The target is a DUF2141 domain-containing protein from Glaciecola, possibly a single domain of it.

Target sequence: MNLFQQLTLGSILVLSATAFTQAAEIQLTVSNIQVAKGSIQIAIFNSEETYNNGKAVVTKSIKVTADKLDVSFPNLIDGEYAIKLLHDENDNGRLDTNLVGMPTEGYGFSNNAGRFGPASYADANFAVVGDTPITINIR

Starting minibinder: LEREYEELIEVLGEGAPERGREFIRARVLRARELVESGRVSPDKAEELLLSIADFLHERAGVSEERYRRNVAAVRRLMRKVRAAQ

Here is the predicted structure of the unmutated complex.
């Protein structure tokens, strides 16, 4: 191992250390919850690929006791995110649908996207810079 | 009945963006598959197709006038489905 290899490794480590930036937080309000039973399942995605593949970076399940709830997601890196919500009224861990796939339970997407069905990432993504409040209405 | 199902998809999808039209299309074609394969009765298929009209009204917020048109289109298709059985 020569001096240039040691300097190269040292430079990589310094760049990694300088990547310690502020921790961001999503401050989510879920509104328009129609029935006070079951749970809201929350999934947060940090890219189009993870959004389309269902590989959330954070998930949370919150028992419903009112028509609105507030929940925070700390320790995020600034960037683009998208959120999917479902109202799991019977606590079976998924959005219930009928035989043709029409939802029989509430759902929501960031930017209140998905008026006519599941939202694309292009419609649902939003910027997270520091503390980022967002409201999503259940449909 | 290919044309009749396509006409229903066009009626239900009016005013929706392309992604919403594709979502509606997929649900209609699944109902067609279920009734043509005998896995559901025509009455059940009509119920499932009407659930699409209900979704558009209740969750997508289409007008009461649009809802009535959508329901009529489903019933018109189902008369032809039953006649073909």
């Amino acid at each position: 191992m020569n001096l240039f290899q040691q300097l190269t490794l040292g430079s990589i480590l310094v760049l990694s250390a300088t990547a310690f930036t502020q921790a961001a937080e999503i401050q989510l309000t879920v509104s328009n919850i129609q029935v006070a039973k079951g749970s809201i399942q929350i999934a947060i995605f940090n890219s189009e690929e993870t959004y389309n593949n269902g590989k959330a970076v954070v998930t949370k399940s919150i028992k419903v006791t009112a028509d609105k709830l507030d929940v925070s997601f700390p320790n995020l890196i600034d960037g683009e995110y998208a959120i999917k919500l479902l109202h799991d009224e019977n606590d079976n861990g998924r959005l219930d649908t009928n035989l043709v796939g029409m939802p029989t339970e509430g759902y929501g997407f960031s930017n209140n996207a998905g008026r006519f069905g599941p939202a694309s990432y292009a419609d649902a993504n939003f910027a997270v810079v520091g503390d980022t409040p967002i409201t999503i209405n259940i449909r | 009945l290919e044309r009749e199902y396509e006409e229903l998809i066009e009626v239900l999808g009016e005013g929706a963006p392309e992604r919403g039209r594709e979502f509606i299309r997929a649900r209609v074609l699944r109902a067609r598959e279920l009734v043509e394969s005998g896995r559901v009765s025509p009455d059940k298929a009509e119920e499932l197709l009407l659930s699409i009209a209900d979704f558009l009204h209740e969750r997508a917020g289409v007008s009461e006038e649009r809802y009535r048109r959508n329901v009529a289109a489903v019933r018109r298709l189902m008369r032809k489905v039953r006649a073909a059985q």

All structures and effects described here come from computation, and none has been measured by experiment.

## Variant 1

What happens when the binder takes G20A in helix 2 and A60R in helix 3?

Prediction: The variant ranks far worse, and the starting design remains the incumbent. Binder Gly20 originally grazes target Phe116, while Ala60 touches target Arg115 and Phe116 and hydrogen-bonds through its backbone to Arg115. The variant cannot be placed reliably on the target. Either larger side chain might crowd the site.

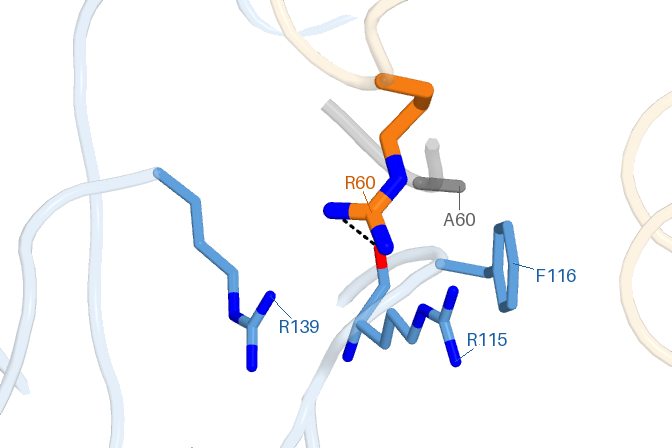
A60R near target Arg115, Phe116 and Arg139, with the old side chain gray, the new one orange and target residues blue. These views use one predicted model apiece and draw its polar contacts as dashes; only those that persist from model to model count as bonds in the text.

## Variant 2

How do R19Y and A31S, both in helix 2, affect the design?

Prediction: The modelled interface deteriorates. Binder Arg19 hydrogen-bonds to the backbone of target Pro118 and lies against Ala119 and Ser120. Tyr19 instead bonds to the backbone of target Arg115 and Phe116 and touches Phe116 and Gly117. Binder position 31 only brushes target Val100 either way, so the lost arginine contacts are the likelier cause.

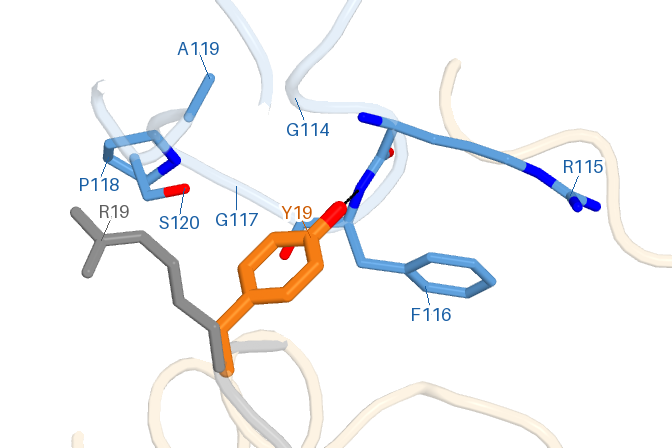
R19Y beside the target stretch from Gly114 to Ser120.

## Variant 3

What does P17I do in the loop before helix 2?

Prediction: A large loss is predicted. Binder Pro17 rests against target Phe116, but with isoleucine no dependable complex emerges. Proline restricts the backbone, so it may hold this loop in a shape that suits the target's ring.

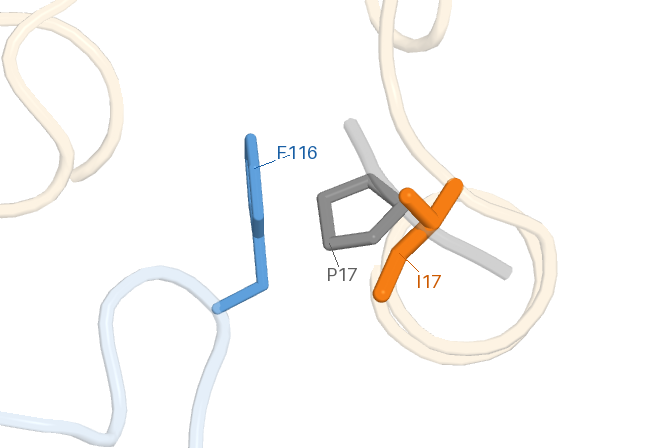
P17I next to target Phe116.

## Variant 4

What follows from adding a hydroxyl in helix 2 with F23Y?

Prediction: The substitution is expected to enhance affinity, and this variant becomes the incumbent. Binder Tyr23 touches target Met102, Gly117 and Pro118, just as phenylalanine does. No new hydrogen bond appears, so the contacts leave the gain unexplained.

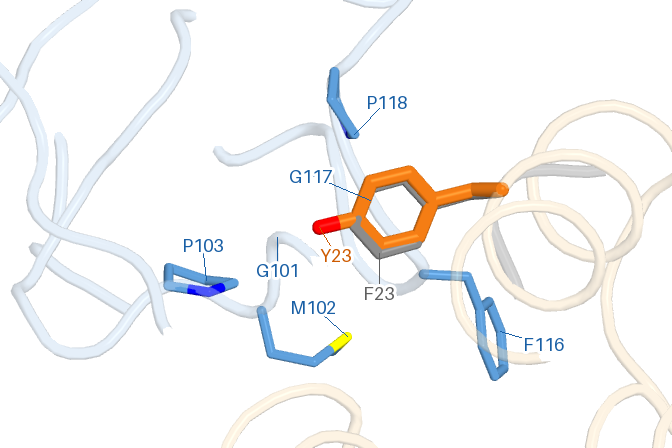
F23Y among target Met102, Gly117 and Pro118.

## Variant 5

How does helix 3 respond to F55L with L56Q?

Prediction: The pair underperforms in silico. Binder Phe55 reaches target Met102, Pro103, Tyr107 and Phe116, whereas leucine reaches only Met102. Binder Gln56 still meets target Phe116, but brings a polar group to that ring. Elsewhere, binder Pro17 loses target Phe116, and binder Arg30 gains a hydrogen bond to the target's Leu99 backbone. Reduced hydrophobic coverage is a plausible cause, with either substitution contributing.

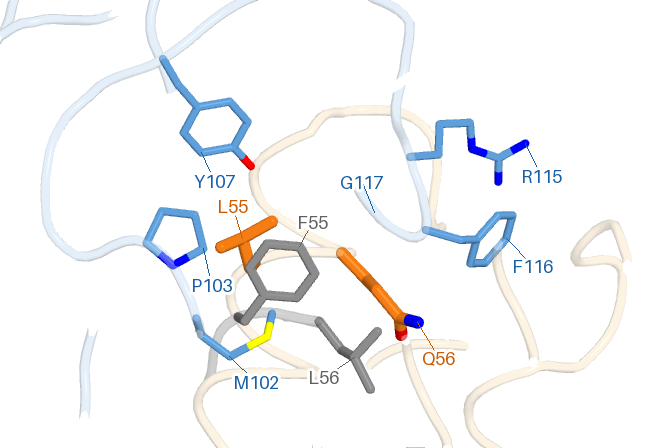
F55L and L56Q facing target Met102, Pro103, Tyr107 and Phe116.

## Variant 6

What is the effect of R19K, which keeps the positive charge in helix 2?

Prediction: It is expected to reduce affinity. Binder Arg19 hydrogen-bonds to the target's Pro118 backbone and touches Ser120, while lysine makes no lasting contact. Charge alone seems insufficient, and arginine's longer reach and broad guanidinium group probably matter.

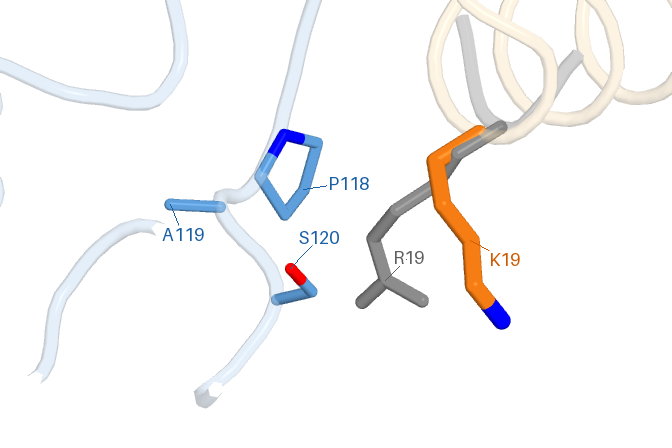
R19K near target Pro118, Ala119 and Ser120.

## Variant 7

How does R19E in helix 2 fare alongside I52V in helix 3?

Prediction: The variant ranks worse. Binder Glu19 gives up the contacts with target Pro118 and Ser120, and its carboxylate cannot donate a hydrogen bond to a backbone carbonyl. Binder Val52, though shorter than isoleucine, still touches target Met102. The result echoes R19K, but valine may share the cost.

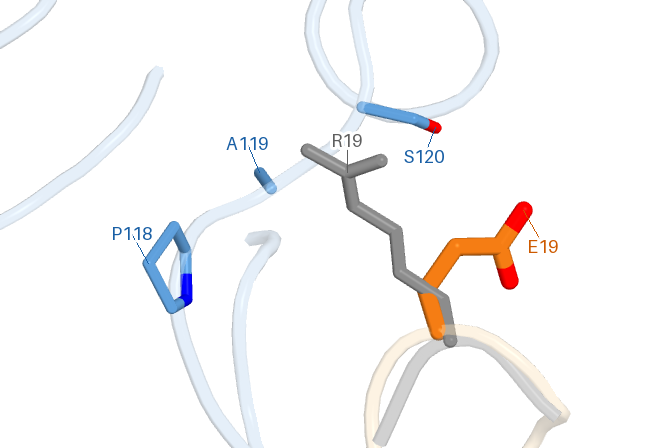
R19E beside target Pro118, Ala119 and Ser120.

## Variant 8

What happens when Y23I puts a branched side chain in helix 2?

Prediction: The modelled interface deteriorates sharply. Binder Ile23 keeps target Gly117 and picks up Phe116, but loses Met102 and Pro118. Binder Arg27 gains contact with target Val100 and a hydrogen bond to the Phe116 backbone, while binder Arg59 loses target Tyr107. A long, flat ring appears better able to span the gap between target Met102 and Pro118.

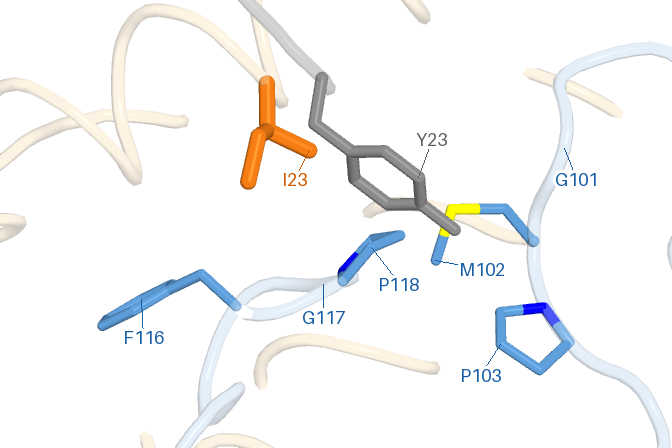
Y23I with target Met102, Phe116, Gly117 and Pro118.

## Variant 9

What comes of G15L in the loop, together with E22A in helix 2?

Prediction: The variant outperforms the incumbent in silico and replaces it. Binder Gly15 hardly reaches target Phe116, whereas leucine settles against the ring. Neither glutamate nor alanine at binder position 22 makes a stable contact. The added hydrophobic packing is the likelier explanation, although the pair is not separated.

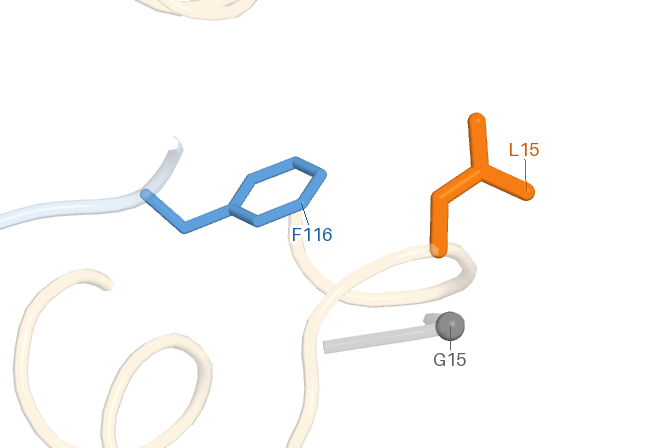
G15L next to target Phe116.

## Variant 10

How do the conservative substitutions L56V and R59K play out in helix 3?

Prediction: The ranking is essentially unchanged, and the incumbent stays. Binder Lys59 preserves arginine's contacts with target Tyr107 and Arg139, including the backbone hydrogen bonds with Arg139. Binder Val56 largely withdraws from target Phe116, and Leu15 loses that ring too, but binder Val62 now touches it. These shifts may offset one another.

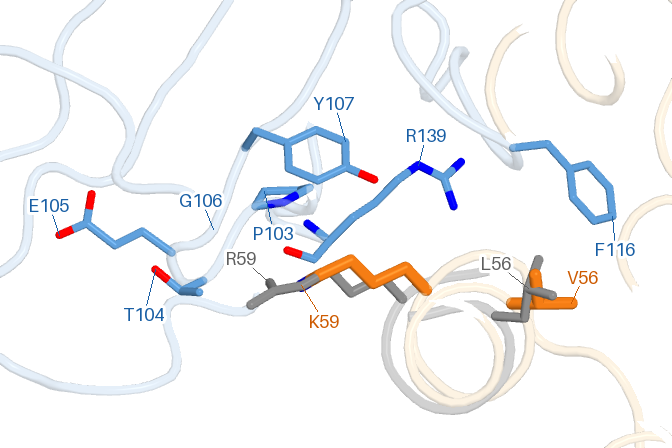
R59K and L56V near target Tyr107, Phe116 and Arg139.

## Variant 11

What does V11L in helix 1 change?

Prediction: No appreciable effect on affinity is expected, so the substitution is not kept. Neither valine nor leucine at binder position 11 holds a contact with the target, which fits a neutral result.

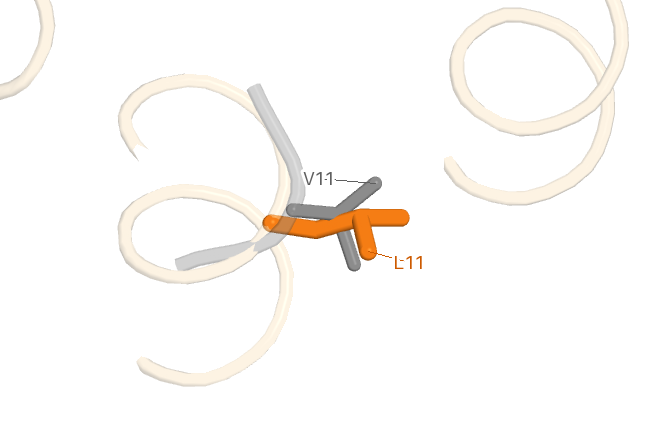
V11L, with no target residue close enough to be drawn.

## Variant 12

What results from A16I in the loop and A60D in helix 3?

Prediction: The pair brings a large predicted loss. Binder Ile16 still touches target Phe116. Binder Asp60 keeps alanine's contacts with target Arg115 and Phe116 and adds a hydrogen bond to the Phe116 backbone. However, binder Leu15 and Phe55 both lose target Phe116, and binder Arg59 loses target Tyr107. Added bulk at either position may displace the neighbours, outweighing the new bond.

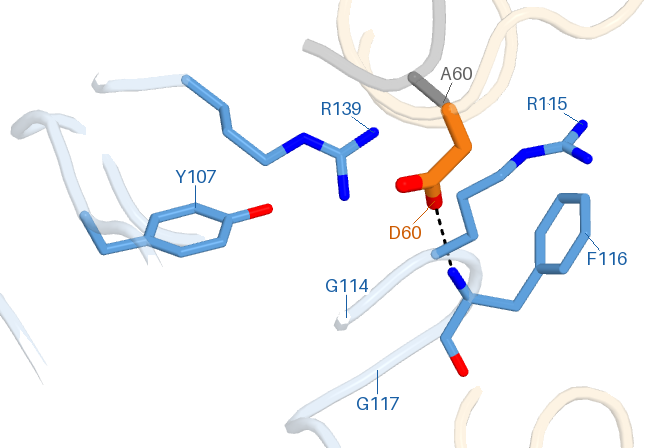
A60D beside target Arg115, Phe116 and Gly117.

## Variant 13

How does the design fare with A16G in the loop and Y23F in helix 2?

Prediction: It ranks far worse. Binder Gly16 nearly loses the contact alanine makes with target Phe116, and binder Leu15 lets go of the ring. Binder Phe23 keeps target Met102, Gly117 and Pro118, while binder Arg27 trades target Gly101 for Val100. Undoing the earlier F23Y gain probably costs something, and glycine may also loosen the loop.

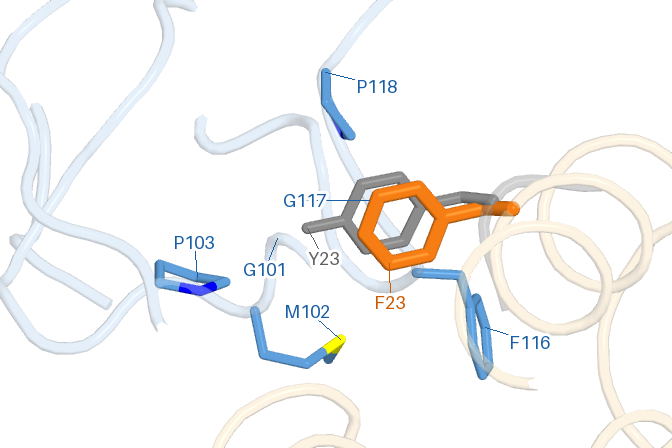
Y23F among target Met102, Gly117 and Pro118.

## Variant 14

What is the effect of R59Y in helix 3?

Prediction: It is expected to reduce affinity greatly. Binder Tyr59 touches target Tyr107, Arg139 and now Arg115, but the backbone hydrogen bonds with Arg139 disappear. Binder Phe55 also loses target Pro103, while binder Arg30 gains a bond to the target's Leu99 backbone. Since lysine preserves the Arg139 bonds, this site seems to suit a long, flexible, positive side chain.

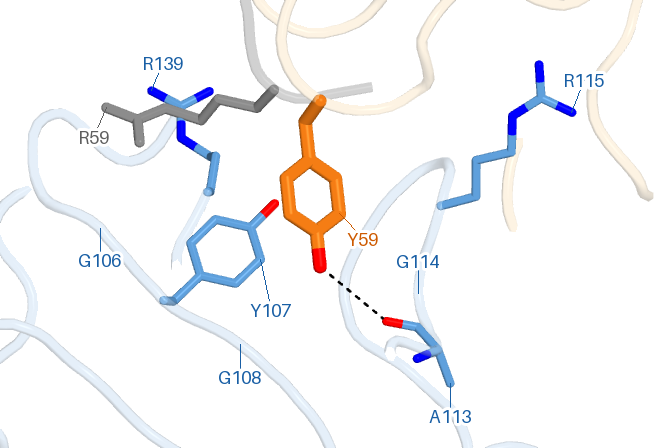
R59Y near target Tyr107, Arg115 and Arg139.

## Variant 15

What happens when F55W enlarges a ring in helix 3?

Prediction: The modelled interface improves, making this variant the incumbent. Binder Trp55 keeps target Met102 and Phe116, exchanges Pro103 for Gly117, and now hydrogen-bonds to Tyr107. Binder Arg27 also gains contact with target Val100. The indole probably suits this site because it combines a broad hydrophobic face with a hydrogen-bond donor.

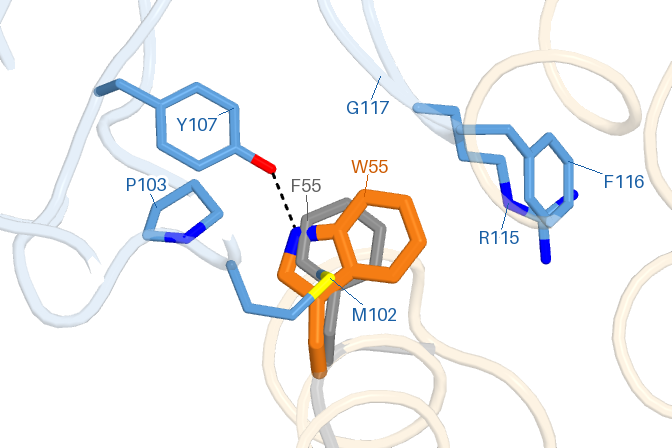
F55W with target Met102, Tyr107, Phe116 and Gly117.

## Variant 16

How do L15G in the loop and R19A in helix 2 compare with the incumbent?

Prediction: They underperform it in silico. Binder Gly15 only skims target Phe116, and binder Ala19 loses both the hydrogen bond to target Pro118 and the contact with Ser120. Binder Arg27 also slips off target Val100. Both substitutions remove interactions, so their shares cannot be told apart.

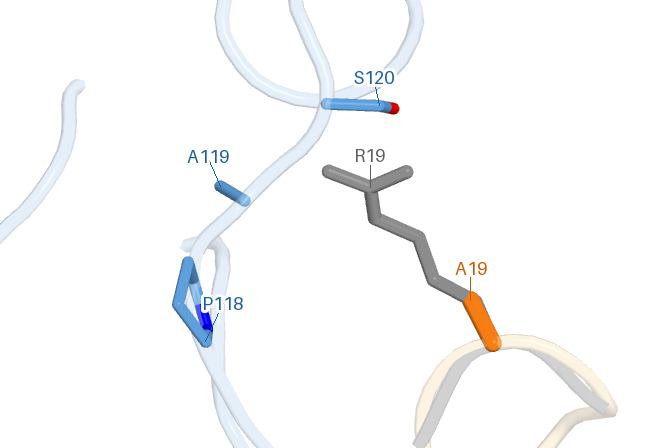
R19A near target Pro118, Ala119 and Ser120.

## Variant 17

What does L15I do in the loop?

Prediction: The variant ranks about level with the incumbent, which is retained. Binder Ile15 lies against target Phe116 as leucine does, suggesting that hydrophobic bulk matters more here than the exact branching.

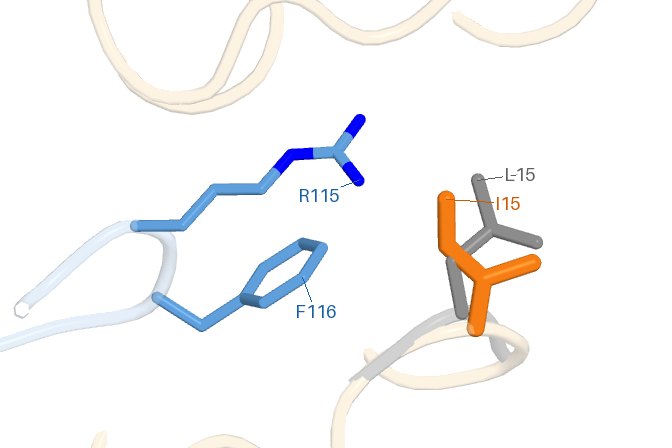
L15I beside target Arg115 and Phe116.

## Variant 18

What follows from K44R and L48I in helix 3?

Prediction: A large loss is computed. Binder position 44 makes only glancing contact with target Leu99, whether lysine or arginine. Binder Leu48 touches target Asn98, Leu99 and Val100, and isoleucine loses Asn98. Branching nearer the backbone may fit this loop poorly, but the contact change is modest for such a drop, and neither substitution is tested alone.

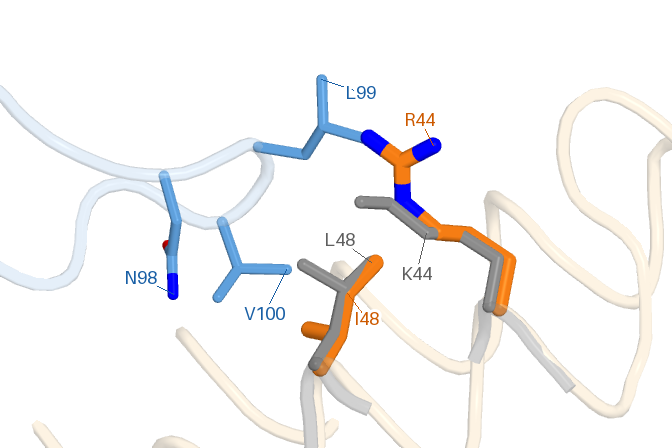
L48I and K44R facing target Asn98, Leu99 and Val100.

## What the target wants

The best design overall is variant 15, which carries G15L, E22A, F23Y and F55W. It ranks far better than the start, and its interface is predicted with confidence.

Final sequence: LEREYEELIEVLGELAPERGRAYIRARVLRARELVESGRVSPDKAEELLLSIADWLHERAGVSEERYRRNVAAVRRLMRKVRAAQ

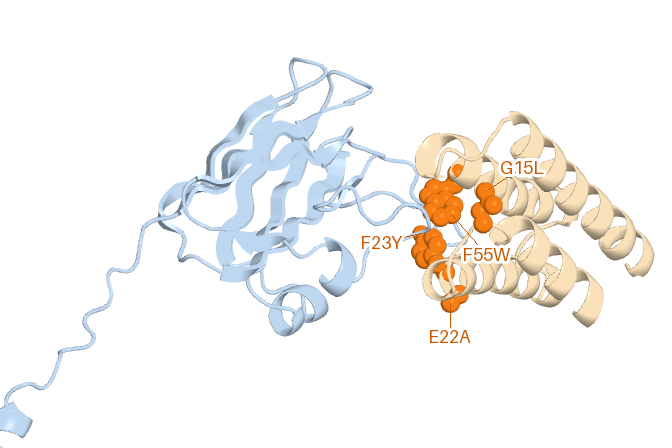
The final complex, with the target pale blue, the binder pale orange and side chains that differ from the start as orange spheres.

The predictions favor a close hydrophobic fit around target Phe116, supplied by binder leucine or isoleucine at 15, Ala16, Pro17, Leu56 and Ala60. They also favor aromatic rings against target Met102 and Gly117: binder Tyr23, which reaches on to target Pro118, and binder Trp55, which hydrogen-bonds to target Tyr107.

Among polar contacts, they favor arginine at binder position 19 for the target's Pro118 backbone, and arginine or possibly lysine at 59 for target Arg139. The target's Asn98 to Val100 stretch is held by binder Leu48, along with Arg27, Arg30, Leu34 and Ser51, which are never varied.

The predictions argue against replacing binder Pro17 or Arg19, against an aliphatic side chain at 23 and against tyrosine at 59. With less certainty, because these changes come in pairs, they also discourage enlarging Gly20 or Ala60, resizing Ala16, shrinking position 55 and putting isoleucine at 48.